# A nanobody interface with a Ciona FAS1 domain-containing protein

An arginine projects from a helix of the target, a FAS1 domain-containing protein from Ciona intestinalis, at a site where basic side chains mingle with phenylalanines and leucines. The binder is a nanobody (VHH). All structures and outcomes here come from evaluating computer-generated interfaces, and none is measured.

Target sequence: MQRILDGDGDFTFFAPSNAAFERIPRHVRNRLFRKRQLLTRVIRFHLISGFSCSDKLQQRSYRHRTHLGGSVFTCPKKRGIFLGRKRKRLRAKVTESDIEASNGVIHAINNLLLPRKFKLLH

Starting nanobody: QVKLEESGGGLVQAGGSLRLSCAASGSALSLLIMGWFRQAPGKEREFVADIILLYSIAYYADSVKGRFTIYRDNYKNTVYLQMNSLKPEDTAVYYCNARRLTSPYDYWGQGTQVTVSS

Predicted starting complex, target first:
């Protein structure tokens, strides 16, 4: 049984919009919505520990470890904060930043990040 | 800590309807999933339905598809299970279940009895 942290710890969530889900191939989206466990794993891939407000994310590029495991990268650019699974492929952009949660911060993003070994492709 | 409080159980005749409610309270309520499991006497607890709160995406056990609907309150951490066309086989204690966004740990309610008579 995994221990629950007191106050559940601080978090940052890069929340894909509904539009972000519509940008992925239809067969992948349908599989995600059919298989709850896969969708929840993908959601946790967008979750990192600690407060990473936009002020911090605009100062430099970061590699963030996710709650699923593996990493996502954030990179500030002239047009905003971009993120992706690989430093050279930043396919998502923060569209609304610093949305307050009780013990965390949420940034809306316009594309879904899929973990490297995404099993449901078959 | 998350506390889950169920209500809405009771006795109903076959073909009838009931609506279960589960309200979550506590500090740091960033929940990922809320839902329902049920357990009949002498049987293992089984999945009924759940909903991924952020996107309102619902999942159902095959035995309840088309008869049960899970939905959330947009303004609070409360989910509902609308149970229509109830059968004697639906008789069980129904447990609310929740998981936080940041943890795989399950929280459970105390359960509410649903009894469907012939």
């Amino acid at each position: 049984m995994q221990r629950i942290l007191d106050g559940d710890g601080d978090f940052t969530f890069f929340a894909p919009s509904n539009a972000a889900f519509e940008r992925i191939p239809r067969h992948v989206r349908n599989r995600l919505f059919r298989k709850r466990q896969l969708l929840t794993r993908v959601i946790r891939f967008h979750l990192i520990s600690g407060f990473s407000c936009s002020d911090k994310l605009q100062q430099r590029s970061y590699r963030h470890r996710t709650h699923l495991g593996g990493s996502v990268f954030t990179c500030p650019k002239k047009r905003g904060i971009f993120l992706g699974r690989k430093r050279k492929r930043l396919r998502a952009k923060v569209t609304e930043s610093d949305i307050e949660a009780s013990n965390g911060v949420i940034h809306a993003i316009n594309n879904l990040l899929l973990p490297r070994k995404f099993k449901l492709l078959h | 800590q998350v506390k889950l409080e169920e209500s809405g159980g009771g006795l109903v005749q076959a073909g009838g309807s009931l609506r279960l409610s589960c309200a979550a309270s506590g500090s740091a309520l960033s929940l990922l999933i809320m839902g329902w499991f049920r357990q009949a006497p002498g049987k293992e607890r089984e999945f009924v339905a759940d909903i991924i709160l952020l996107y309102s995406i619902a999942y159902y056990a095959d035995s309840v598809k088309g008869r049960f609907t899970i939905y959330r309150d947009n303004y609070k951490n409360t989910v509902y299970l609308q149970m229509n066309s109830l059968k004697p086989e639906d008789t069980a204690v129904y447990y609310c279940n929740a998981r936080r966004l940041t943890s795989p740990y399950d929280y459970w309610g105390q359960g509410t009895q649903v009894t469907v008579s012939s």

Numbering is sequential along each chain and follows no antibody scheme. Each variant is compared with the parent, the best design up to that point.

## CDR1 and CDR2 on the target's strands and helices

Changing serine 30 to glycine and tyrosine 59 to glutamate in the nanobody lowers predicted affinity. Ser30 rests on target Phe11 and hydrogen-bonds to target Asn103, whereas glycine keeps no stable contact. Tyr59 lies along target Phe33 through Arg36 and bonds to the backbone of Leu32 and Phe33. Glutamate reaches only Arg36, and its new salt bridge apparently cannot offset the combined losses.

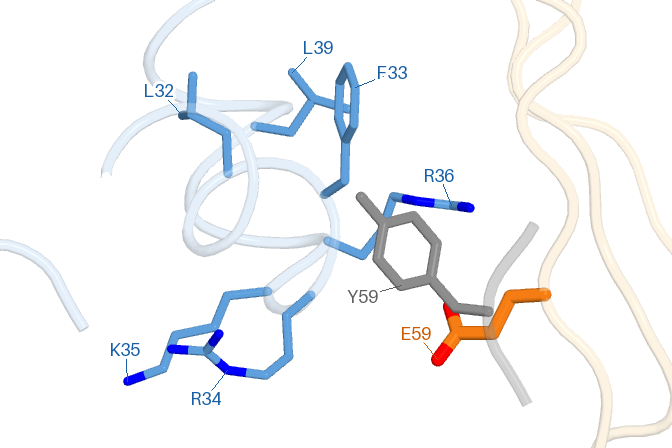
Tyrosine 59 to glutamate beside target Phe33 and Arg36, with the old side chain gray, the new one orange and target residues blue. Throughout, dashed lines are the polar contacts of just the one model drawn; the discussion ignores those that don't recur across predictions.

A variant with isoleucine 33 to serine and leucine 54 to lysine scores far below the parent. In the parent, binder Ile33 only grazes target Arg36 and Thr40, while Leu54 sits against target Phe13. The variant cannot be placed reliably, so its contacts are unknown. A charge next to a phenylalanine ring is a plausible cost.

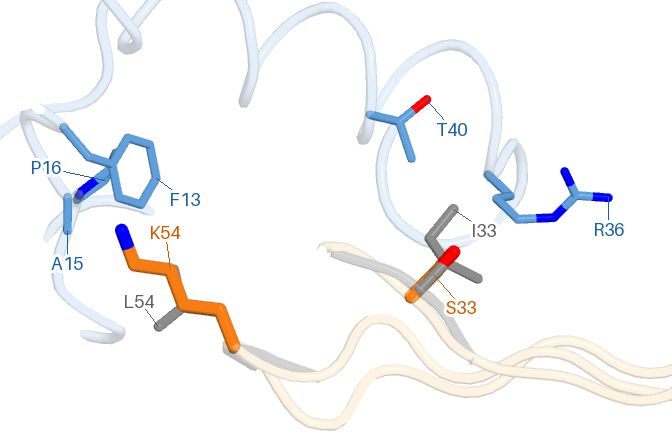
Leucine 54 to lysine and isoleucine 33 to serine, overlaid on the parent's pose near target Phe13, Arg36 and Thr40.

## CDR1 and CDR3 around target Phe11

Serine 30 to tyrosine, together with threonine 102 to arginine, is strongly disfavored by the calculation. Tyr30 gives up the bond to target Asn103 but spreads over Phe11, Ala101 and Ile106. Arg102 exchanges threonine's contacts with target Asp8 and His67 for bonds to the backbone of Gly9 and Asp10, and binder Arg100 stops leaning on Asp8. The long arginine may disturb CDR3, or the tyrosine hydroxyl may suit its nonpolar surroundings poorly.

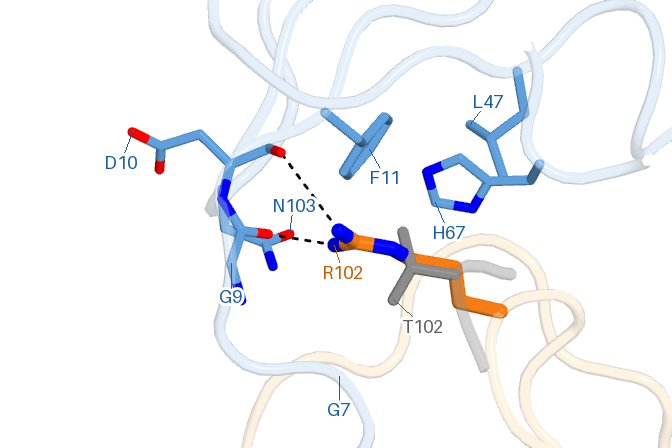
Threonine 102 to arginine among target Gly9, Asp10, Phe11, Leu47 and His67.

With leucine 29 to aspartate and serine 103 to aspartate, the nanobody is predicted to bind more weakly. Asp29 hydrogen-bonds to target Ser102, which leucine hardly reaches, and Asp103 retains serine's main-chain bond to target Arg44. These local contacts do not explain the decline, although binder Ala28 and Arg100 lose their packing against target Asn103 and Asp8, respectively.

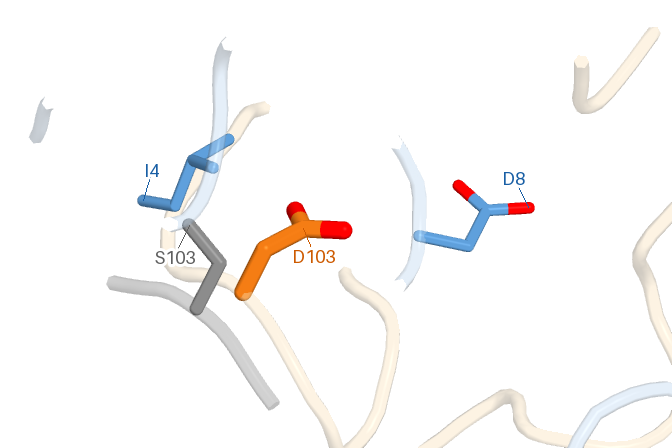
Serine 103 to aspartate, shown with target Ile4 and Asp8.

When alanine 28 to glutamine is combined with leucine 101 to valine, predicted affinity falls sharply. Binder residue 28 shifts from target Asn103 to Asp8. Leu101 spans target Phe11, Phe13 and Leu47, but the shorter valine touches only Leu47. Poorer coverage of this hydrophobic cluster is a likely cause, though the glutamine may contribute.

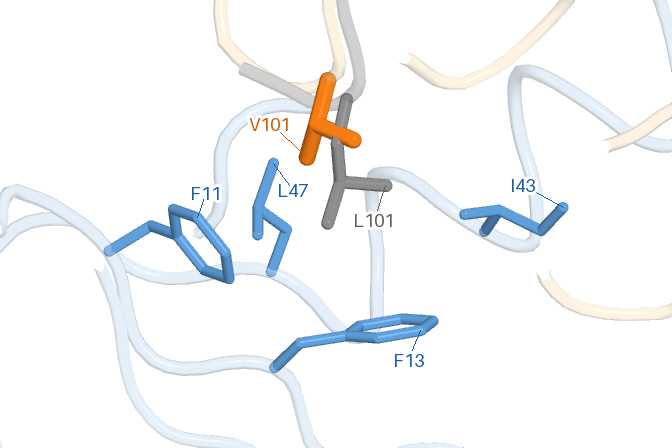
Leucine 101 to valine beside target Phe11, Phe13, Ile43 and Leu47.

The variant carrying arginine 100 to serine and tyrosine 107 to tryptophan scores level with the parent and is not retained. Serine abandons the salt bridge to target Asp8, and neither aromatic at binder position 107 engages the target consistently. The bridge may be worth little, or its loss may be balanced by new packing of binder Leu31 on target Leu47 and binder Leu101 on target Ile43.

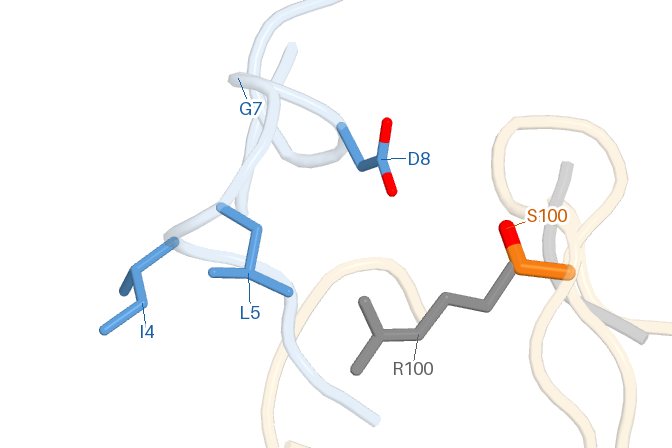
Arginine 100 to serine near target Ile4 and Asp8.

## CDR2 at target Phe13

Leucine 54 to asparagine with tyrosine 59 to threonine underperforms badly in silico. The original side chains cover target Phe13 and the target's Phe33 to Arg36 stretch, respectively. Both replacements are small and polar, and the model finds no dependable binding orientation. Lost nonpolar surface at either position could be responsible.

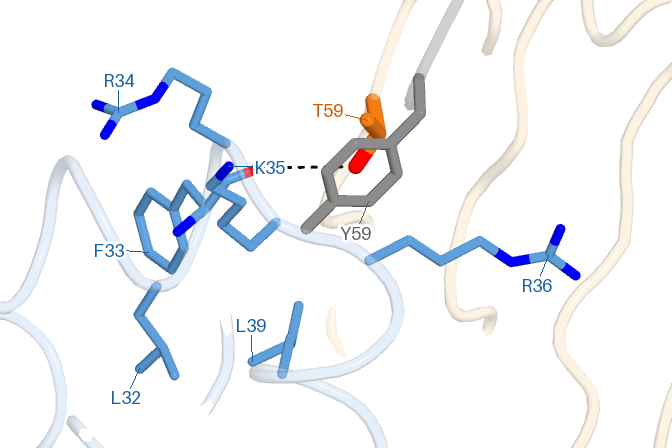
Tyrosine 59 to threonine alongside target Leu32 through Arg36.

Pairing leucine 54 to lysine with serine 103 to alanine gives much weaker predicted binding, and the geometry of the complex is again unresolved. Binder Ser103 bonds to target Arg44 through its backbone, which alanine could also do. Suspicion therefore falls on the loss of leucine against target Phe13. Every variant with a polar residue at binder position 54 fares poorly, although none tests that substitution alone.

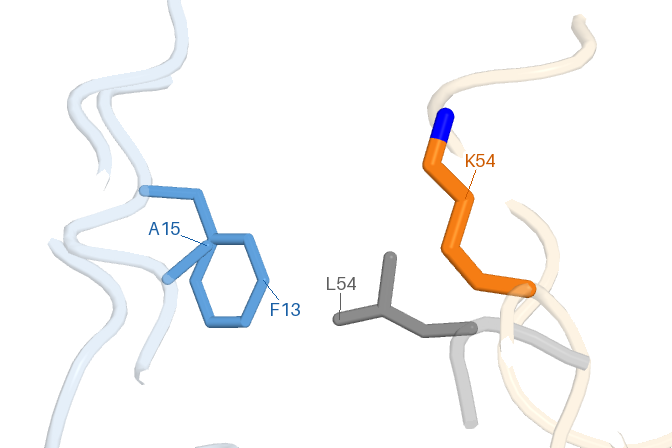
Leucine 54 to lysine, superimposed on the parent's pose beside target Phe13 and Ala15.

## CDR3 at target Arg44 and CDR1 at the strands

Introducing arginine 99 to glutamate and tyrosine 105 to aspartate raises predicted affinity. Binder Arg99 brushes target Arg44, bringing like charges together, whereas Glu99 forms a salt bridge with it. Asp105 relinquishes tyrosine's contact with target Ile4 and makes no lasting one of its own. Turning repulsion into attraction is the likelier explanation, although the substitutions are not separated. Both pass into the new parent.

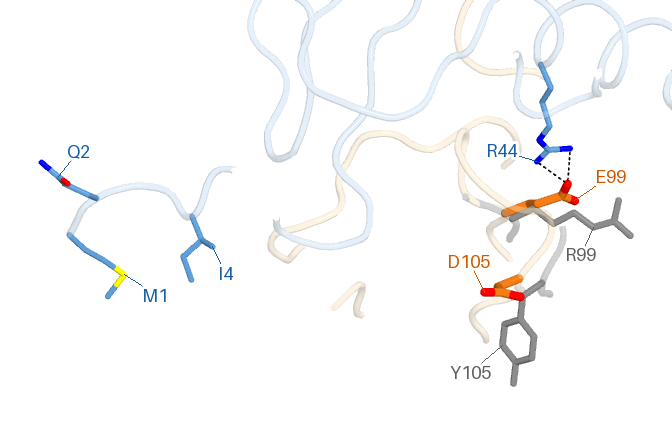
Arginine 99 to glutamate and tyrosine 105 to aspartate, with target Ile4 and Arg44.

Serine 30 to phenylalanine plus isoleucine 33 to glycine outperforms this parent in silico. Ser30 here touches only target Phe11, while the phenyl ring also covers Ala101 and Ile106, a nonpolar patch that should suit it. Binder residue 33 stays marginal, skimming target Arg36 instead of Thr40, but Glu99 gains a salt bridge to Arg36, perhaps because glycine leaves room. Either substitution may help, and both are carried forward. Tyrosine reached the same patch earlier, suggesting that its hydroxyl or the different accompanying residues, more than ring size, cost that variant.

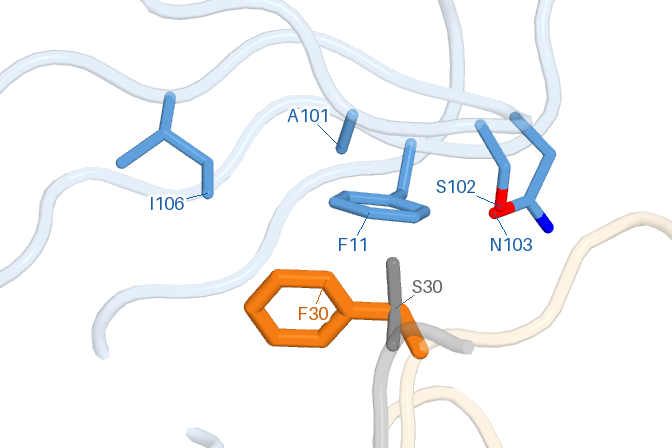
Serine 30 to phenylalanine beside target Phe11, Ala101 and Ile106.

## The flanks at target Phe33, Asp8 and Phe11

On changing isoleucine 57 to asparagine and proline 104 to valine, predicted affinity drops steeply. Ile57 lies against target Phe33 and Leu39. Asparagine stays on Phe33 and bonds to its backbone but loses Leu39. Valine forfeits proline's faint contact with target Arg44, and CDR1 contacts also rearrange. Reduced hydrophobic coverage and a less constrained CDR3 are both possible causes.

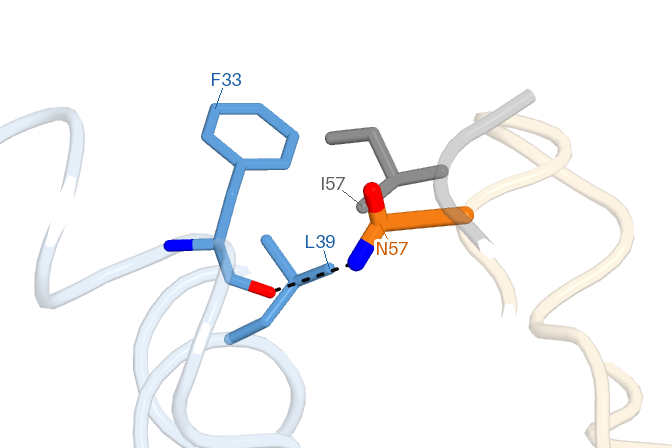
Isoleucine 57 to asparagine next to target Phe33 and Leu39.

Alanine 58 to threonine with arginine 100 to lysine leaves predicted binding essentially unchanged, and the parent stands. Binder position 58 has no persistent partner in either form. Lys100 keeps the main-chain bond to target Arg44 and adds a salt bridge to Asp8, while CDR1 contacts shift. As with serine at this position, the presence or absence of that bridge seems to matter little.

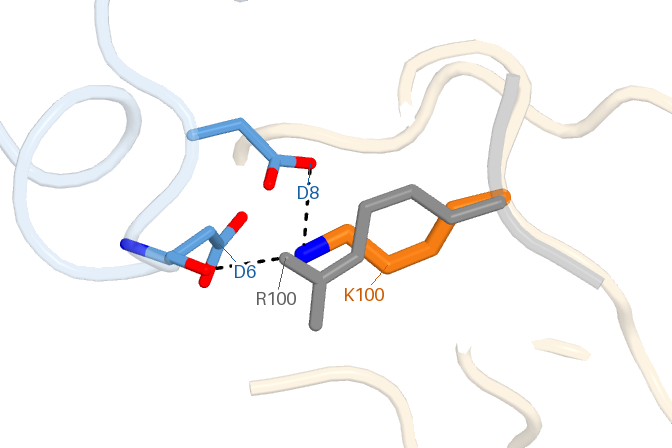
Arginine 100 to lysine near target Asp6 and Asp8.

The combination of phenylalanine 30 to isoleucine and isoleucine 57 to threonine scores below the parent. Ile30 holds target Phe11 but no longer reaches Ala101 or Ile106, and neighboring CDR1 contacts with target Ser102 and Asn103 disappear. Thr57 still meets target Phe33 and Leu39. The result fits a benefit from the ring at position 30, though threonine's polarity may also carry a cost.

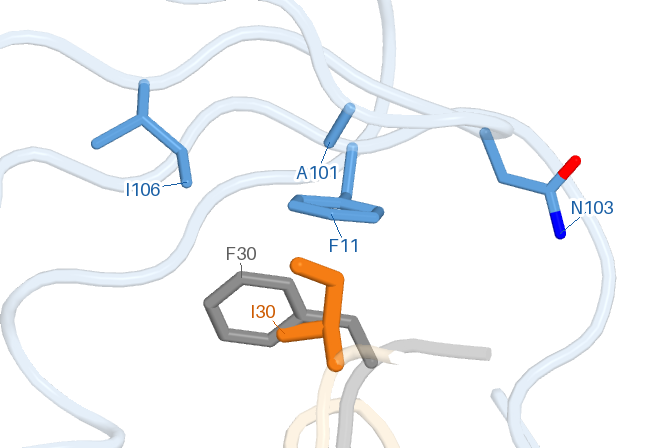
Phenylalanine 30 to isoleucine, shown with target Phe11, Ala101 and Ile106.

## The hydrophobic surface at target Ile43 and Leu47

Leucine 32 to glutamate alongside leucine 101 to phenylalanine is heavily disfavored by the calculation. In the parent, binder Leu32 rests on target Thr40 and Ile43, and Leu101 contacts target Phe13 and Leu47 while its backbone bonds to Arg44. No trustworthy complex emerges for the variant. Glutamate may bury an unpaired charge, and phenylalanine may be too bulky for the space.

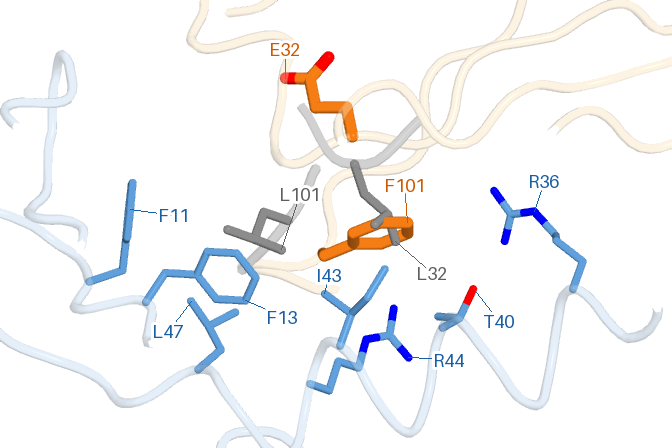
Leucine 101 to phenylalanine and leucine 32 to glutamate among target Phe13, Thr40, Ile43 and Leu47.

A nanobody with leucine 32 to isoleucine and leucine 101 to glutamate is predicted to bind far more weakly. Its placement is too uncertain to assign contacts. Isoleucine preserves hydrophobicity but alters the branching against target Ile43, while glutamate would bring a charge to target Phe13 and Leu47. Together with the preceding variant, this suggests that the surface tolerates carboxylates poorly, even with target Arg44 nearby.

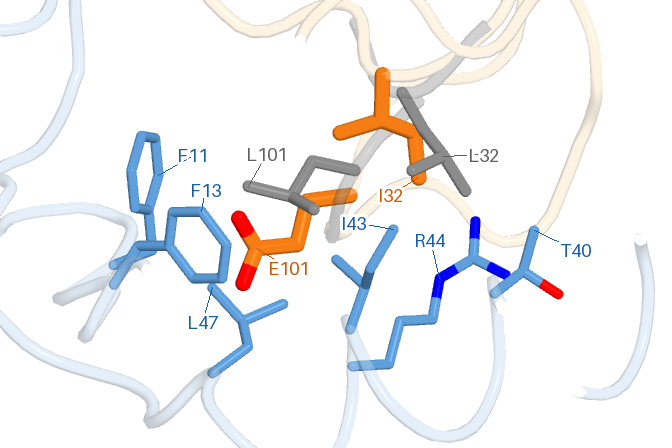
Leucine 101 to glutamate and leucine 32 to isoleucine, overlaid on the parent's pose near target Phe13, Ile43 and Leu47.

## The basic segment around target Arg36

With alanine 28 to glutamine and tyrosine 59 to tryptophan, the calculation shows no clear preference, so the parent is kept. Gln28 touches target Asn103 as alanine does. Tyr59 contacts target Phe33 and Arg36 and bonds to the Phe33 backbone. Tryptophan extends this to Arg34, Lys35 and Leu39, adding a bond to the Arg34 backbone. Losses elsewhere may cancel any gain, since binder Phe30 leaves target Ala101 and binder Thr102 loses its bond to target His67.

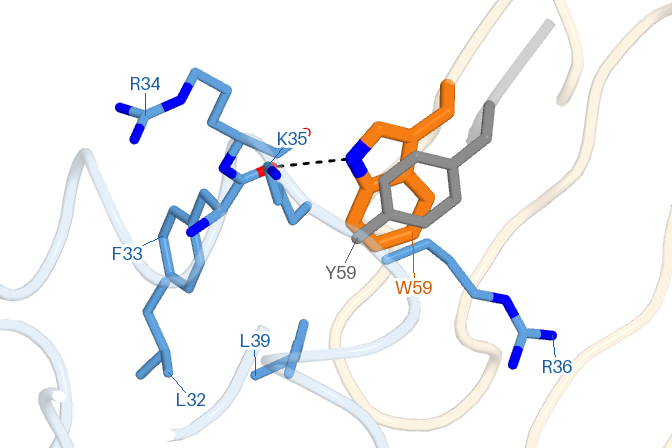
Tyrosine 59 to tryptophan beside target Phe33 through Arg36 and Leu39.

Tyrosine 59 to histidine combined with glutamate 99 to threonine scores well below the parent, a large decline. His59 keeps the bond to the target Phe33 backbone and the contact with Arg36 but no longer packs against Phe33. Thr99 loses the salt bridges to target Arg36 and Arg44, scarcely touching the latter. This supports a role for the binder's negative charge, although the smaller ring at 59 may share responsibility.

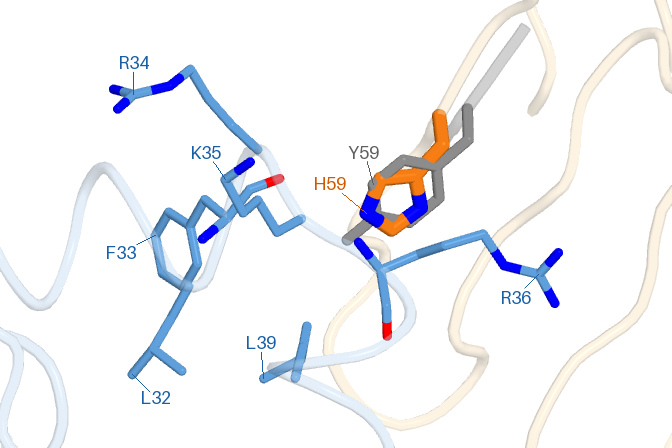
Tyrosine 59 to histidine near target Phe33 and Arg36.

## The complete interface

The best design carries serine 30 to phenylalanine, isoleucine 33 to glycine, arginine 99 to glutamate and tyrosine 105 to aspartate. It scores far above the starting nanobody, and its interface is modelled with confidence.

Final nanobody: QVKLEESGGGLVQAGGSLRLSCAASGSALFLLGMGWFRQAPGKEREFVADIILLYSIAYYADSVKGRFTIYRDNYKNTVYLQMNSLKPEDTAVYYCNAERLTSPDDYWGQGTQVTVSS

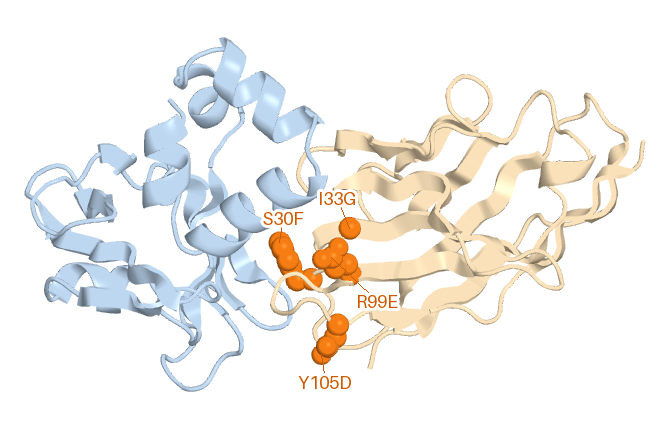
The final complex, with the target pale blue, the binder pale orange and side chains that differ from the start as orange spheres.

Because substitutions are tested in pairs, preferences at single positions remain inferences. The predictions favor a hydrophobic center, with binder leucines at 32, 54 and 101 covering target Ile43, Phe13 and Leu47. Around it, they favor phenylalanine at 30 against target Phe11, Ala101 and Ile106, isoleucine at 57 against target Phe33 and Leu39, and a large aromatic, tyrosine or tryptophan, at 59.

Negative charge is favored where it meets the target's arginines, as binder Glu99 does with Arg36 and Arg44 in the design containing Gly33. Binder Asp50 also pairs with target Arg36, and binder Tyr55 lies on target Phe21 and Ile43, but neither is varied. A salt bridge to target Asp8 appears optional.

The predictions argue against polar or charged replacements for the central leucines, a shorter side chain at 101, smaller residues at 59 and a positive charge at 99. They also disfavor variants that gain a hydrogen bond or salt bridge while surrendering packing on the target's hydrophobic patches around Phe11 and Phe33.